# Reading a minibinder's interface with arsenate reductase ArsC

The surface that this binder covers on the bacterial arsenate reductase ArsC is made mostly of loops and helices. A loop carrying a glutamate, a glycine and a tyrosine runs through the middle, with hydrophobic side chains and polar groups on either side. The binder, a helical protein of 84 residues, meets it mainly with its second and third helices.

Target sequence: MYSVLVLCTGNSCRSQMAEAILNHDLAGQVQAFSAGTKPQPNVAEGALQALQLASLPIEGLYPKDVDVFTKQPIDLVVTVCNNAQEACPVFVGAVKTLHLPFHDPHGEALESFIQVRDEIRARLVPAVKQALGL

Starting binder sequence: SEREREIERMIEEMMEEFRREMEEEFRREGLSEEVRREFEREERREFERHRRIVLLVMDDPELARRDTESFLRGMRQNRRVALA

This is the structural model for those sequences.
Amino acid sequence: MYSVLVLCTGNSCRSQMAEAILNHDLAGQVQAFSAGTKPQPNVAEGALQALQLASLPIEGLYPKDVDVFTKQPIDLVVTVCNNAQEACPVFVGAVKTLHLPFHDPHGEALESFIQVRDEIRARLVPAVKQALGL
Amino acid sequence: SEREREIERMIEEMMEEFRREMEEEFRREGLSEEVRREFEREERREFERHRRIVLLVMDDPELARRDTESFLRGMRQNRRVALA
Repeated sequence: MYSVLVLCTGNSCRSQMAEAILNHDLAGQVQAFSAGTKPQPNVAEGALQALQLASLPIEGLYPKDVDVFTKQPIDLVVTVCNNAQEACPVFVGAVKTLHLPFHDPHGEALESFIQVRDEIRARLVPAVKQALGL
Repeated sequence: SEREREIERMIEEMMEEFRREMEEEFRREGLSEEVRREFEREERREFERHRRIVLLVMDDPELARRDTESFLRGMRQNRRVALA
């Protein structure tokens, strides 16, 4: 089972949705986490609602500092915004990286979160599979 | 290791306190037994997942404590969205 860490700046929207989607869609193949370089206090309500509408679990999602993961071997690090790519810390071991930015839905209507959720599911899941040879 | 056991004991204490607090809130809010049981099933799954992750990736008890505080805050807040 491969470990995948999804990074964004705040870890409140895009990276949280990506974590939930990867753990569901690639269950048994990937264990996904998410973190932020400047984590927000909470997951955005729009992100939780968008996930819930897709019948994805939300209960255990929370923002985390990327420093939690830097001493752990990670197979793939995915950055989903340009700031996270620039601020990405050094991880131990040989780690693969993937940069795939998505629109920031913060402060927008629920429809924007839903659209980003769907784009993550359509684009990020296949890209992660290809990067890990799945 | 001794650090792992310390972290595990600390997490269990924090999770048990959370369970007691949620039980009081369920009683105050008058939530049905069905809603309570569903939440407790999800809570158990998320607690097992969180415990496993923390013991895998963290060897500093202070970091584990702060991370678990954030996790439990998220559990409480996310429940409100799930029940809305």

All structures and effects described here are predictions from a model, and none has been checked by experiment. Every substitution is in the binder. Each trial is compared with the template, the best design up to that point, which is initially the starting sequence.

## The tip of helix 3 and the face of helix 2

Trial 1 introduces p.Ala82Phe near the end of helix 3 and gives a predicted loss. The backbone of Ala82 hydrogen-bonds to target Gln52, whereas the phenylalanine only grazes that residue. A side chain can affect a backbone bond, and here the bulky ring may nudge the helix end out of position.

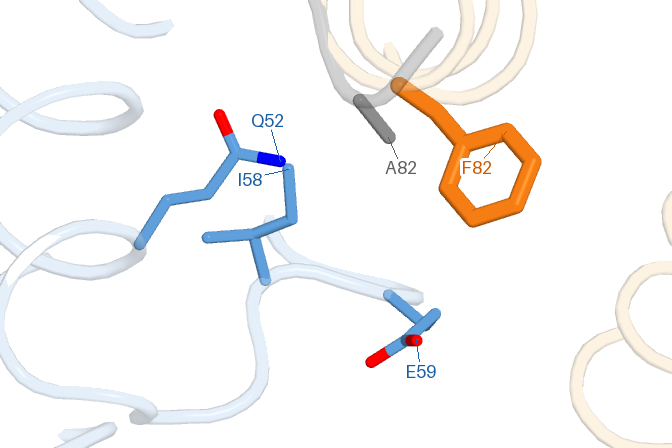
The p.Ala82Phe site near target Gln52, Ile58 and Glu59, with the old side chain in gray, the new one in orange and target residues in blue. Here and below, any dashes link polar atoms that lie close in one sampled model; some don't hold up in repeat predictions, and the text doesn't count them.

Trial 2 pairs p.Arg49Val in helix 2 with p.Phe71Val in helix 3, and is predicted to bind far worse. In the template, Arg49 forms a salt bridge with target Glu19, and Phe71 lies against target Gly60 and Tyr62. Valine offers neither the charge nor the broad ring, so either substitution could be responsible. The variant cannot be placed reliably on the target, leaving its contacts unknown.

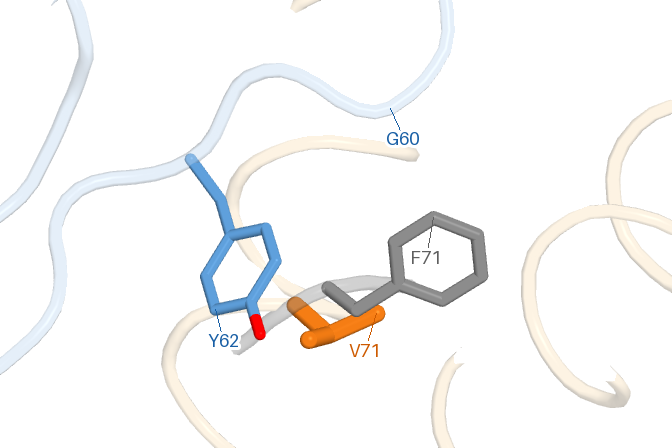
The p.Phe71Val site beside target Gly60 and Tyr62.

With p.Glu46Arg and p.Ile53Met, both in helix 2, trial 3 is predicted to bind worse. Glu46 rests against target Glu59 and Gly60; arginine keeps the Glu59 contact and hydrogen-bonds to its backbone. Methionine retains the isoleucine's contact with target Phe33 and also reaches Phe69. Elsewhere some packing is added, but binder Arg73 loses its hydrogen bond to the backbone of target Pro41. That break may matter, though the contacts offer no clear explanation.

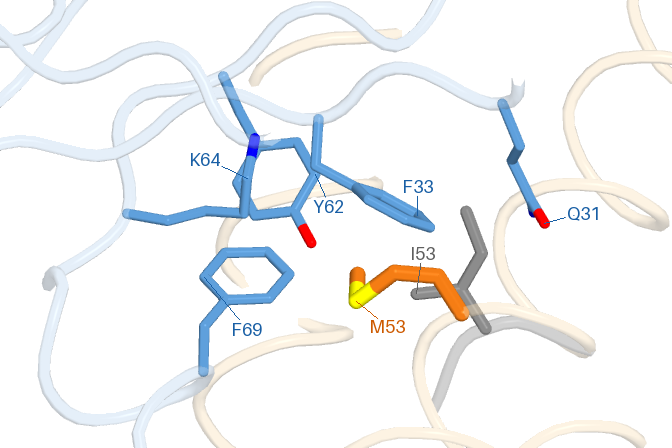
The p.Ile53Met site, with target residues including Phe33 and Phe69.

## Around the target's Tyr62

Trial 4 combines p.Glu46Arg with p.Asp67Arg in helix 3, for a large predicted loss. Binder Asp67 both hydrogen-bonds to target Tyr62 and sits against it. Arginine reverses the charge and is much longer, which could disrupt this arrangement. No dependable model of the complex emerges, and the two substitutions cannot be separated.

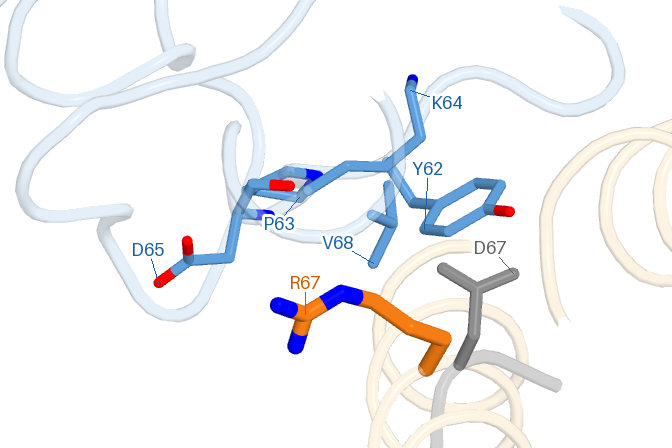
The p.Asp67Arg site near target Tyr62, Lys64 and Val68.

A single substitution in helix 2, p.His50Trp, leaves trial 5 predicted to bind far worse. His50 also leans on target Tyr62. With tryptophan the binder's position becomes uncertain, plausibly because the double ring is too big for a space shared with other binder side chains.

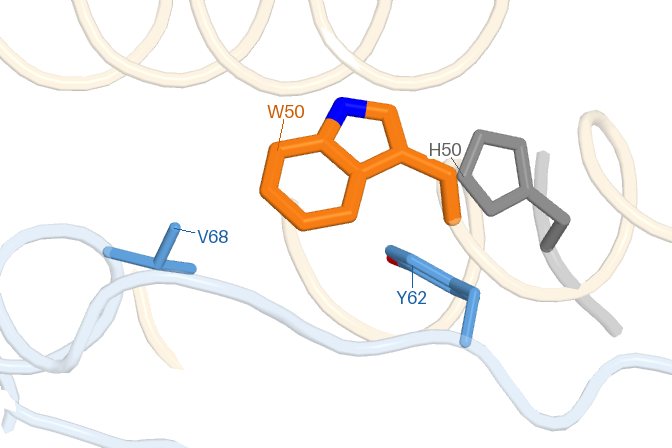
The p.His50Trp site beside target Tyr62 and Val68.

## Along helix 3 and its neighbors

Trial 6 changes helix 3 with p.Gln77Gly and p.Arg79Tyr, producing a large predicted loss. Gln77 hydrogen-bonds to target Asn42, while Arg79 only brushes target Glu59. Glycine removes the bonding side chain and tends to loosen helices, and tyrosine removes a positive charge near an acid. Either could contribute, but there is no trustworthy bound structure to inspect.

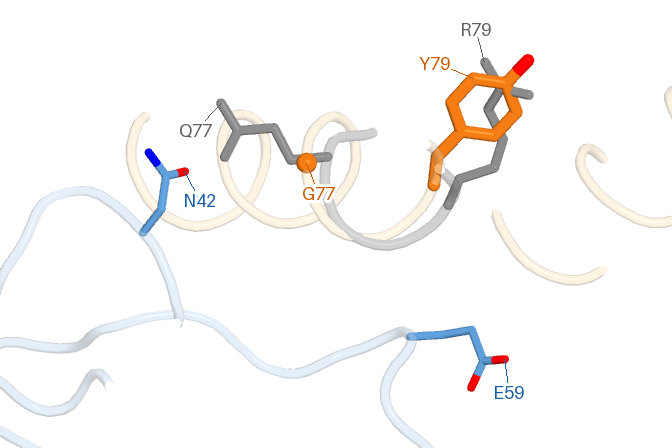
The p.Gln77Gly and p.Arg79Tyr sites with target Asn42 and Glu59.

In trial 7, p.Asp67Glu and p.Ser70Val together are predicted to bind far worse. The original residues lie about a helical turn apart, and both touch target Tyr62. Glutamate lengthens one side chain, while valine replaces the other's hydroxyl with a branched, nonpolar group. The model finds no convincing placement for the variant.

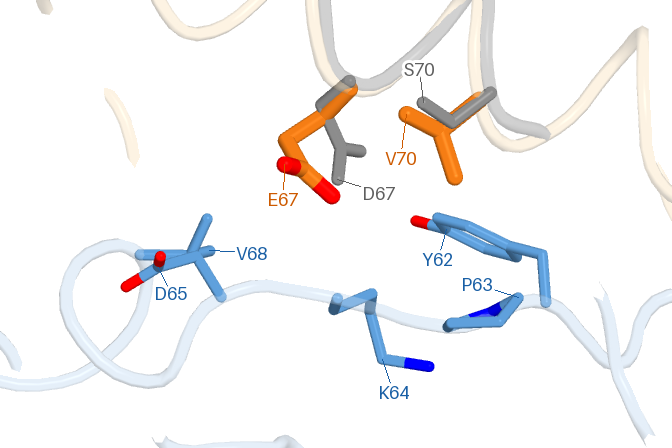
The p.Asp67Glu and p.Ser70Val variant laid onto the template's pose, near target Tyr62, Pro63 and Lys64.

Trial 8 tests p.Asp67Glu alone and also gives a large predicted loss. One extra methylene is thus enough to leave the binding arrangement unresolved, even with the charge preserved. The hydrogen bond to target Tyr62 probably depends on the aspartate's exact reach. This substitution could account for trial 7, so the effect of valine at position 70 remains unknown.

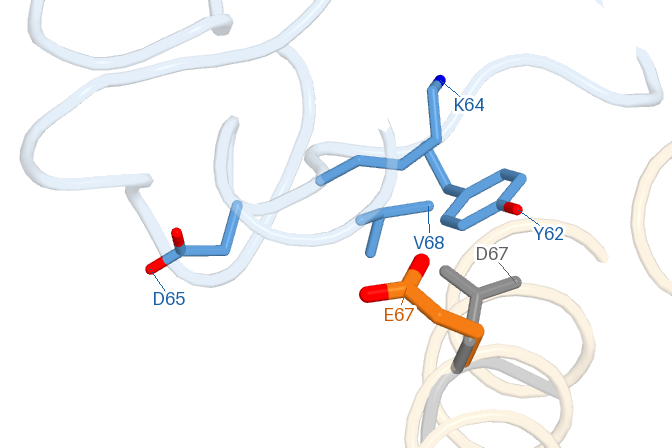
The p.Asp67Glu variant laid onto the template's pose, beside target Tyr62 and Lys64.

Trial 9, with p.Arg49Ala and p.Phe71Trp, is predicted to bind far worse. Alanine cannot form the salt bridge to target Glu19, and tryptophan needs more room than phenylalanine against target Gly60 and Tyr62. The complex cannot be modelled with certainty. As in trial 2, both positions change at once, so neither can be singled out.

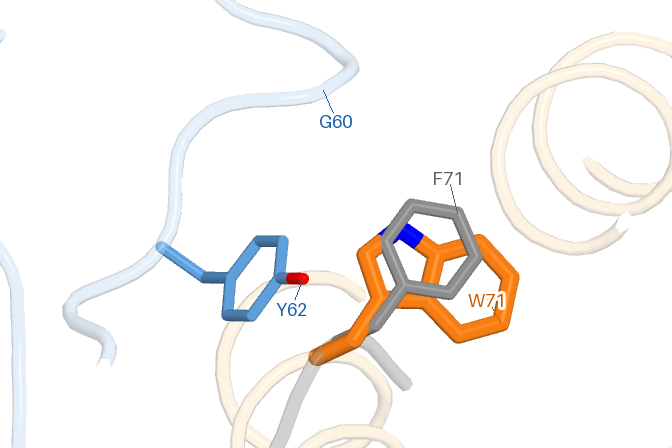
The p.Phe71Trp site beside target Gly60 and Tyr62.

## The connecting loop and the start of helix 3

Trial 10 places p.Met58Asp in the loop between helices 2 and 3, and the result is a large predicted loss. Met58 lies against target Val68, whereas the aspartate variant has no well-defined position on the target. A short, charged side chain may be costly here, since it would have to shed water next to a nonpolar surface.

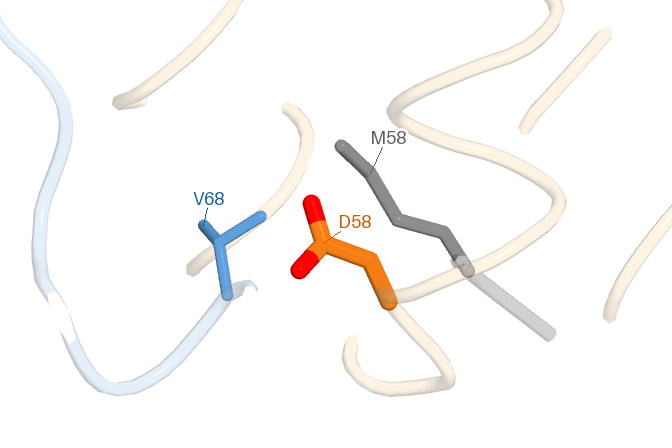
The p.Met58Asp site beside target Val68.

Trial 11 makes p.Asp67Asn and is predicted to bind far worse. Asparagine is nearly the size of aspartate, but it is neutral and swaps a hydrogen-bond acceptor for a donor. The template's interaction with target Tyr62 gives way to an uncertain placement. Read alongside trial 8, this suggests that the site needs both a carboxylate and a short side chain.

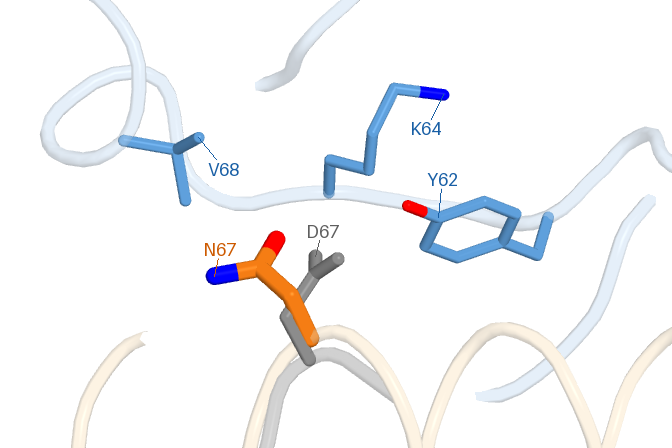
The p.Asp67Asn variant laid onto the template's pose, near target Tyr62, Lys64 and Val68.

A large predicted loss follows p.Leu56Ile and p.Asp67Lys in trial 12. Leu56, in helix 2, has only a glancing contact with target Gln72. Lysine at position 67 has neither the length nor the charge of aspartate, making it the likelier cause, although it is not tested alone. Again the bound structure is too uncertain to read.

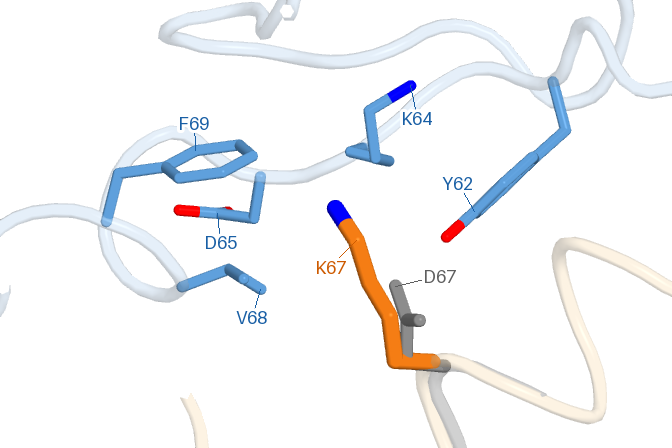
The p.Asp67Lys site, with the variant laid onto the template's pose, near target Tyr62, Lys64 and Val68.

## Helix 3 over the central loop

Trial 13 combines p.Phe71Ile with p.Ala82Lys and is predicted to bind far worse. Isoleucine keeps the phenylalanine's contact with target Tyr62 but not with Gly60. Lysine gives up the backbone bond to target Gln52, instead touching Ile58 and forming a salt bridge with Glu59. Binder Gln77 and Asn78 gain packing, while His50 and Ile53 lose their contacts with target Tyr62 and Phe33. The binder may be tilting toward one end of the site, at a cost the new salt bridge does not cover.

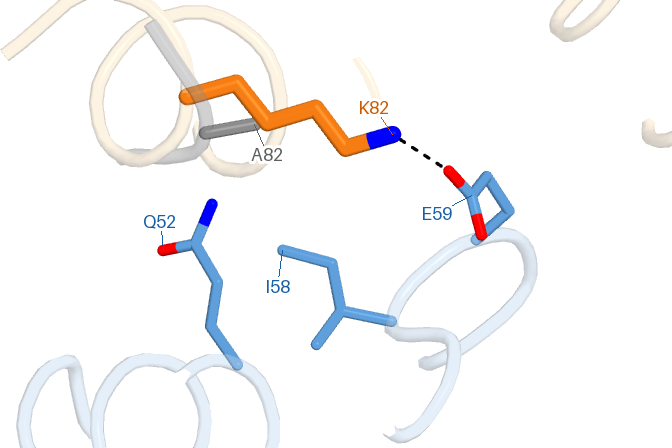
The p.Ala82Lys site with target Gln52, Ile58 and Glu59.

For p.Ser70Phe with p.Met75Gln, trial 14 gives a predicted loss. Phenylalanine extends the serine's contact with target Tyr62 to Pro39 and Pro63. Glutamine abandons the methionine's contact with target Glu59 and just skims Gly60. Binder Val57 and Arg73 gain interactions, but His50 and Ile53 again part from their target partners. One reading is that these changes along helix 3 lift helix 2 away.

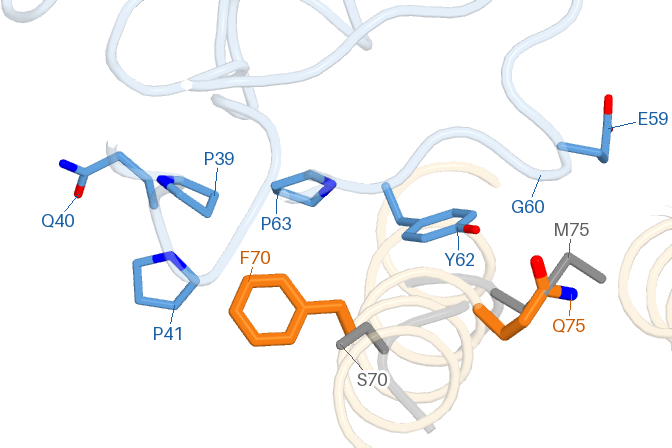
The p.Ser70Phe and p.Met75Gln sites, with target residues including Pro39, Glu59, Gly60, Tyr62 and Pro63.

## The rim of the interface and the supporting helices

Trial 15 brings together p.Glu12Asp in helix 1 and p.Glu42Ile in helix 2, for a predicted gain. Position 12 has no lasting contact with the target in either form. Glu42 presses against target Glu59, putting like charges close together, and isoleucine keeps the contact without the charge. Relief of that repulsion is the likely explanation, although the substitutions are not tested separately. Both enter the template.

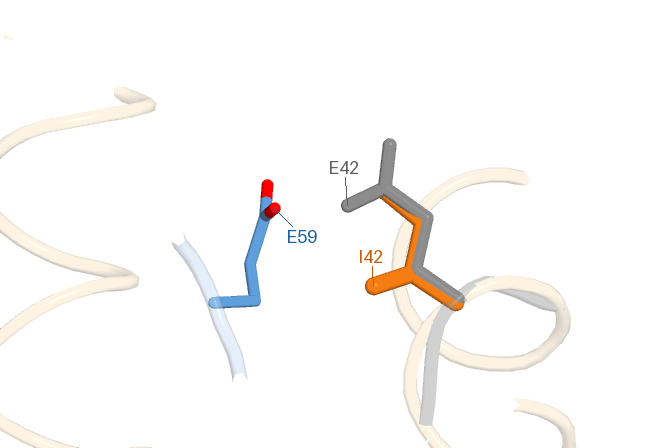
The p.Glu42Ile site beside target Glu59.

Trial 16 adds p.Met58Gln to this template and is predicted to bind better. The methionine's contact with target Val68 is replaced by light contact with Lys71 and Gln72. Binder Leu56 now meets target Phe69 and Gln72, and binder Leu63 meets the target's Asp67, while binder Val57 loses its packing against Gln72. Unlike the aspartate of trial 10, glutamine is neutral and nearly as long as methionine, which may let the loop settle without burying a charge. The substitution is carried forward.

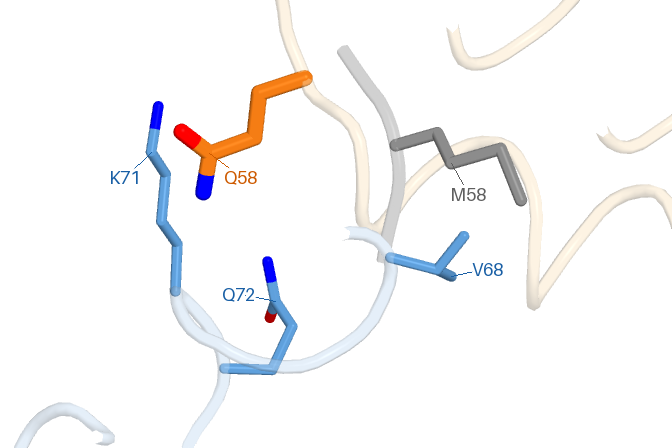
The p.Met58Gln site with target Val68, Lys71 and Gln72.

With p.Met15Ile in helix 1, trial 17 shows essentially no predicted change. Neither side chain stays in contact with the target. Binder Leu56 loses its contact with target Phe69, apparently at little cost. The template keeps Met15.

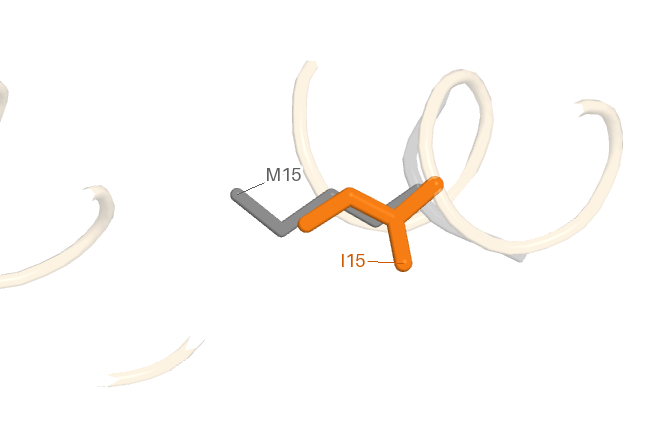
The p.Met15Ile site, with no target residue close enough to be drawn.

Trial 18 makes p.Phe39Leu and p.Ile53Gln, both in helix 2, and yields a predicted gain. Position 39 makes no steady contact with the target before or after. At position 53, packing against target Phe33 is exchanged for a hydrogen bond to Gln72. Binder Gln58 also gains a hydrogen bond to the backbone of target Val68, while Leu56 loses its interactions with Phe69 and Gln72. The polar pairings plausibly suit this edge better, though an indirect effect of p.Phe39Leu cannot be excluded. Both substitutions are kept.

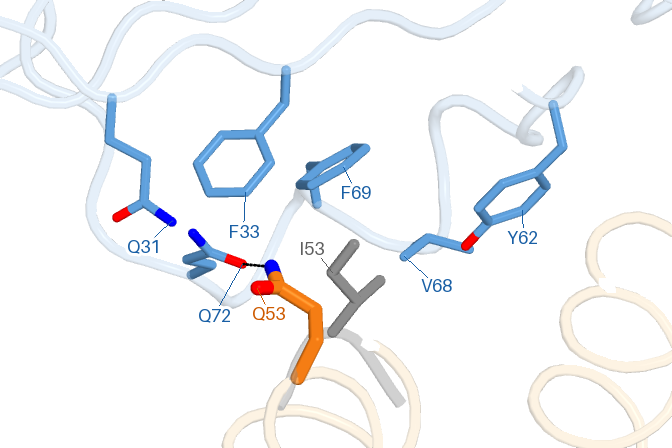
The p.Ile53Gln site, with target residues including Phe33, Val68 and Gln72.

## The interface as a whole

The best design is the product of trial 18, carrying p.Glu12Asp, p.Phe39Leu, p.Glu42Ile, p.Ile53Gln and p.Met58Gln. It is predicted to bind far better than the starting design, and its interface is modelled with confidence.

Final binder sequence: SEREREIERMIDEMMEEFRREMEEEFRREGLSEEVRRELERIERREFERHRRQVLLVQDDPELARRDTESFLRGMRQNRRVALA

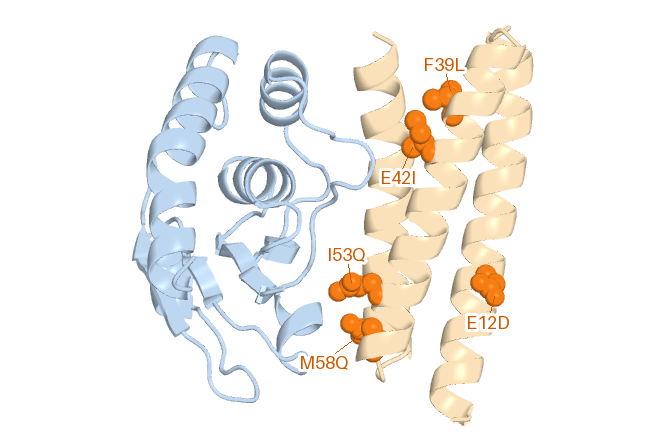
The whole final complex, with the target in pale blue, the binder in pale orange and side chains that differ from the start as orange spheres.

The predictions favor a close fit around target Tyr62. In the final model, binder His50 and Asp67 hydrogen-bond to it, and Ser70 and Phe71 lie against it. Aspartate at 67 and histidine at 50 have the firmest support, since single substitutions there bring large predicted losses. The case for keeping Arg49, Ser70, Phe71, Gln77 and the rest of this face rests on paired substitutions or modelled contacts.

Further along helix 3, the model relies on polar side chains that bond to the target's backbone: Arg73 to Pro41, Gln77 to Val43, and Asn78 to Ile58, Glu59 and Leu61. Binder Val81 adds nonpolar contact with target Leu48 and Ile58.

At the rim, the predictions favor an uncharged, hydrophobic residue at binder position 42, facing target Glu59, and neutral amides at 53 and 58, facing target Gln72 and the Val68 backbone. They disfavor aspartate at 58, bulky rings at 50 or 82, and any change in length or charge at 67.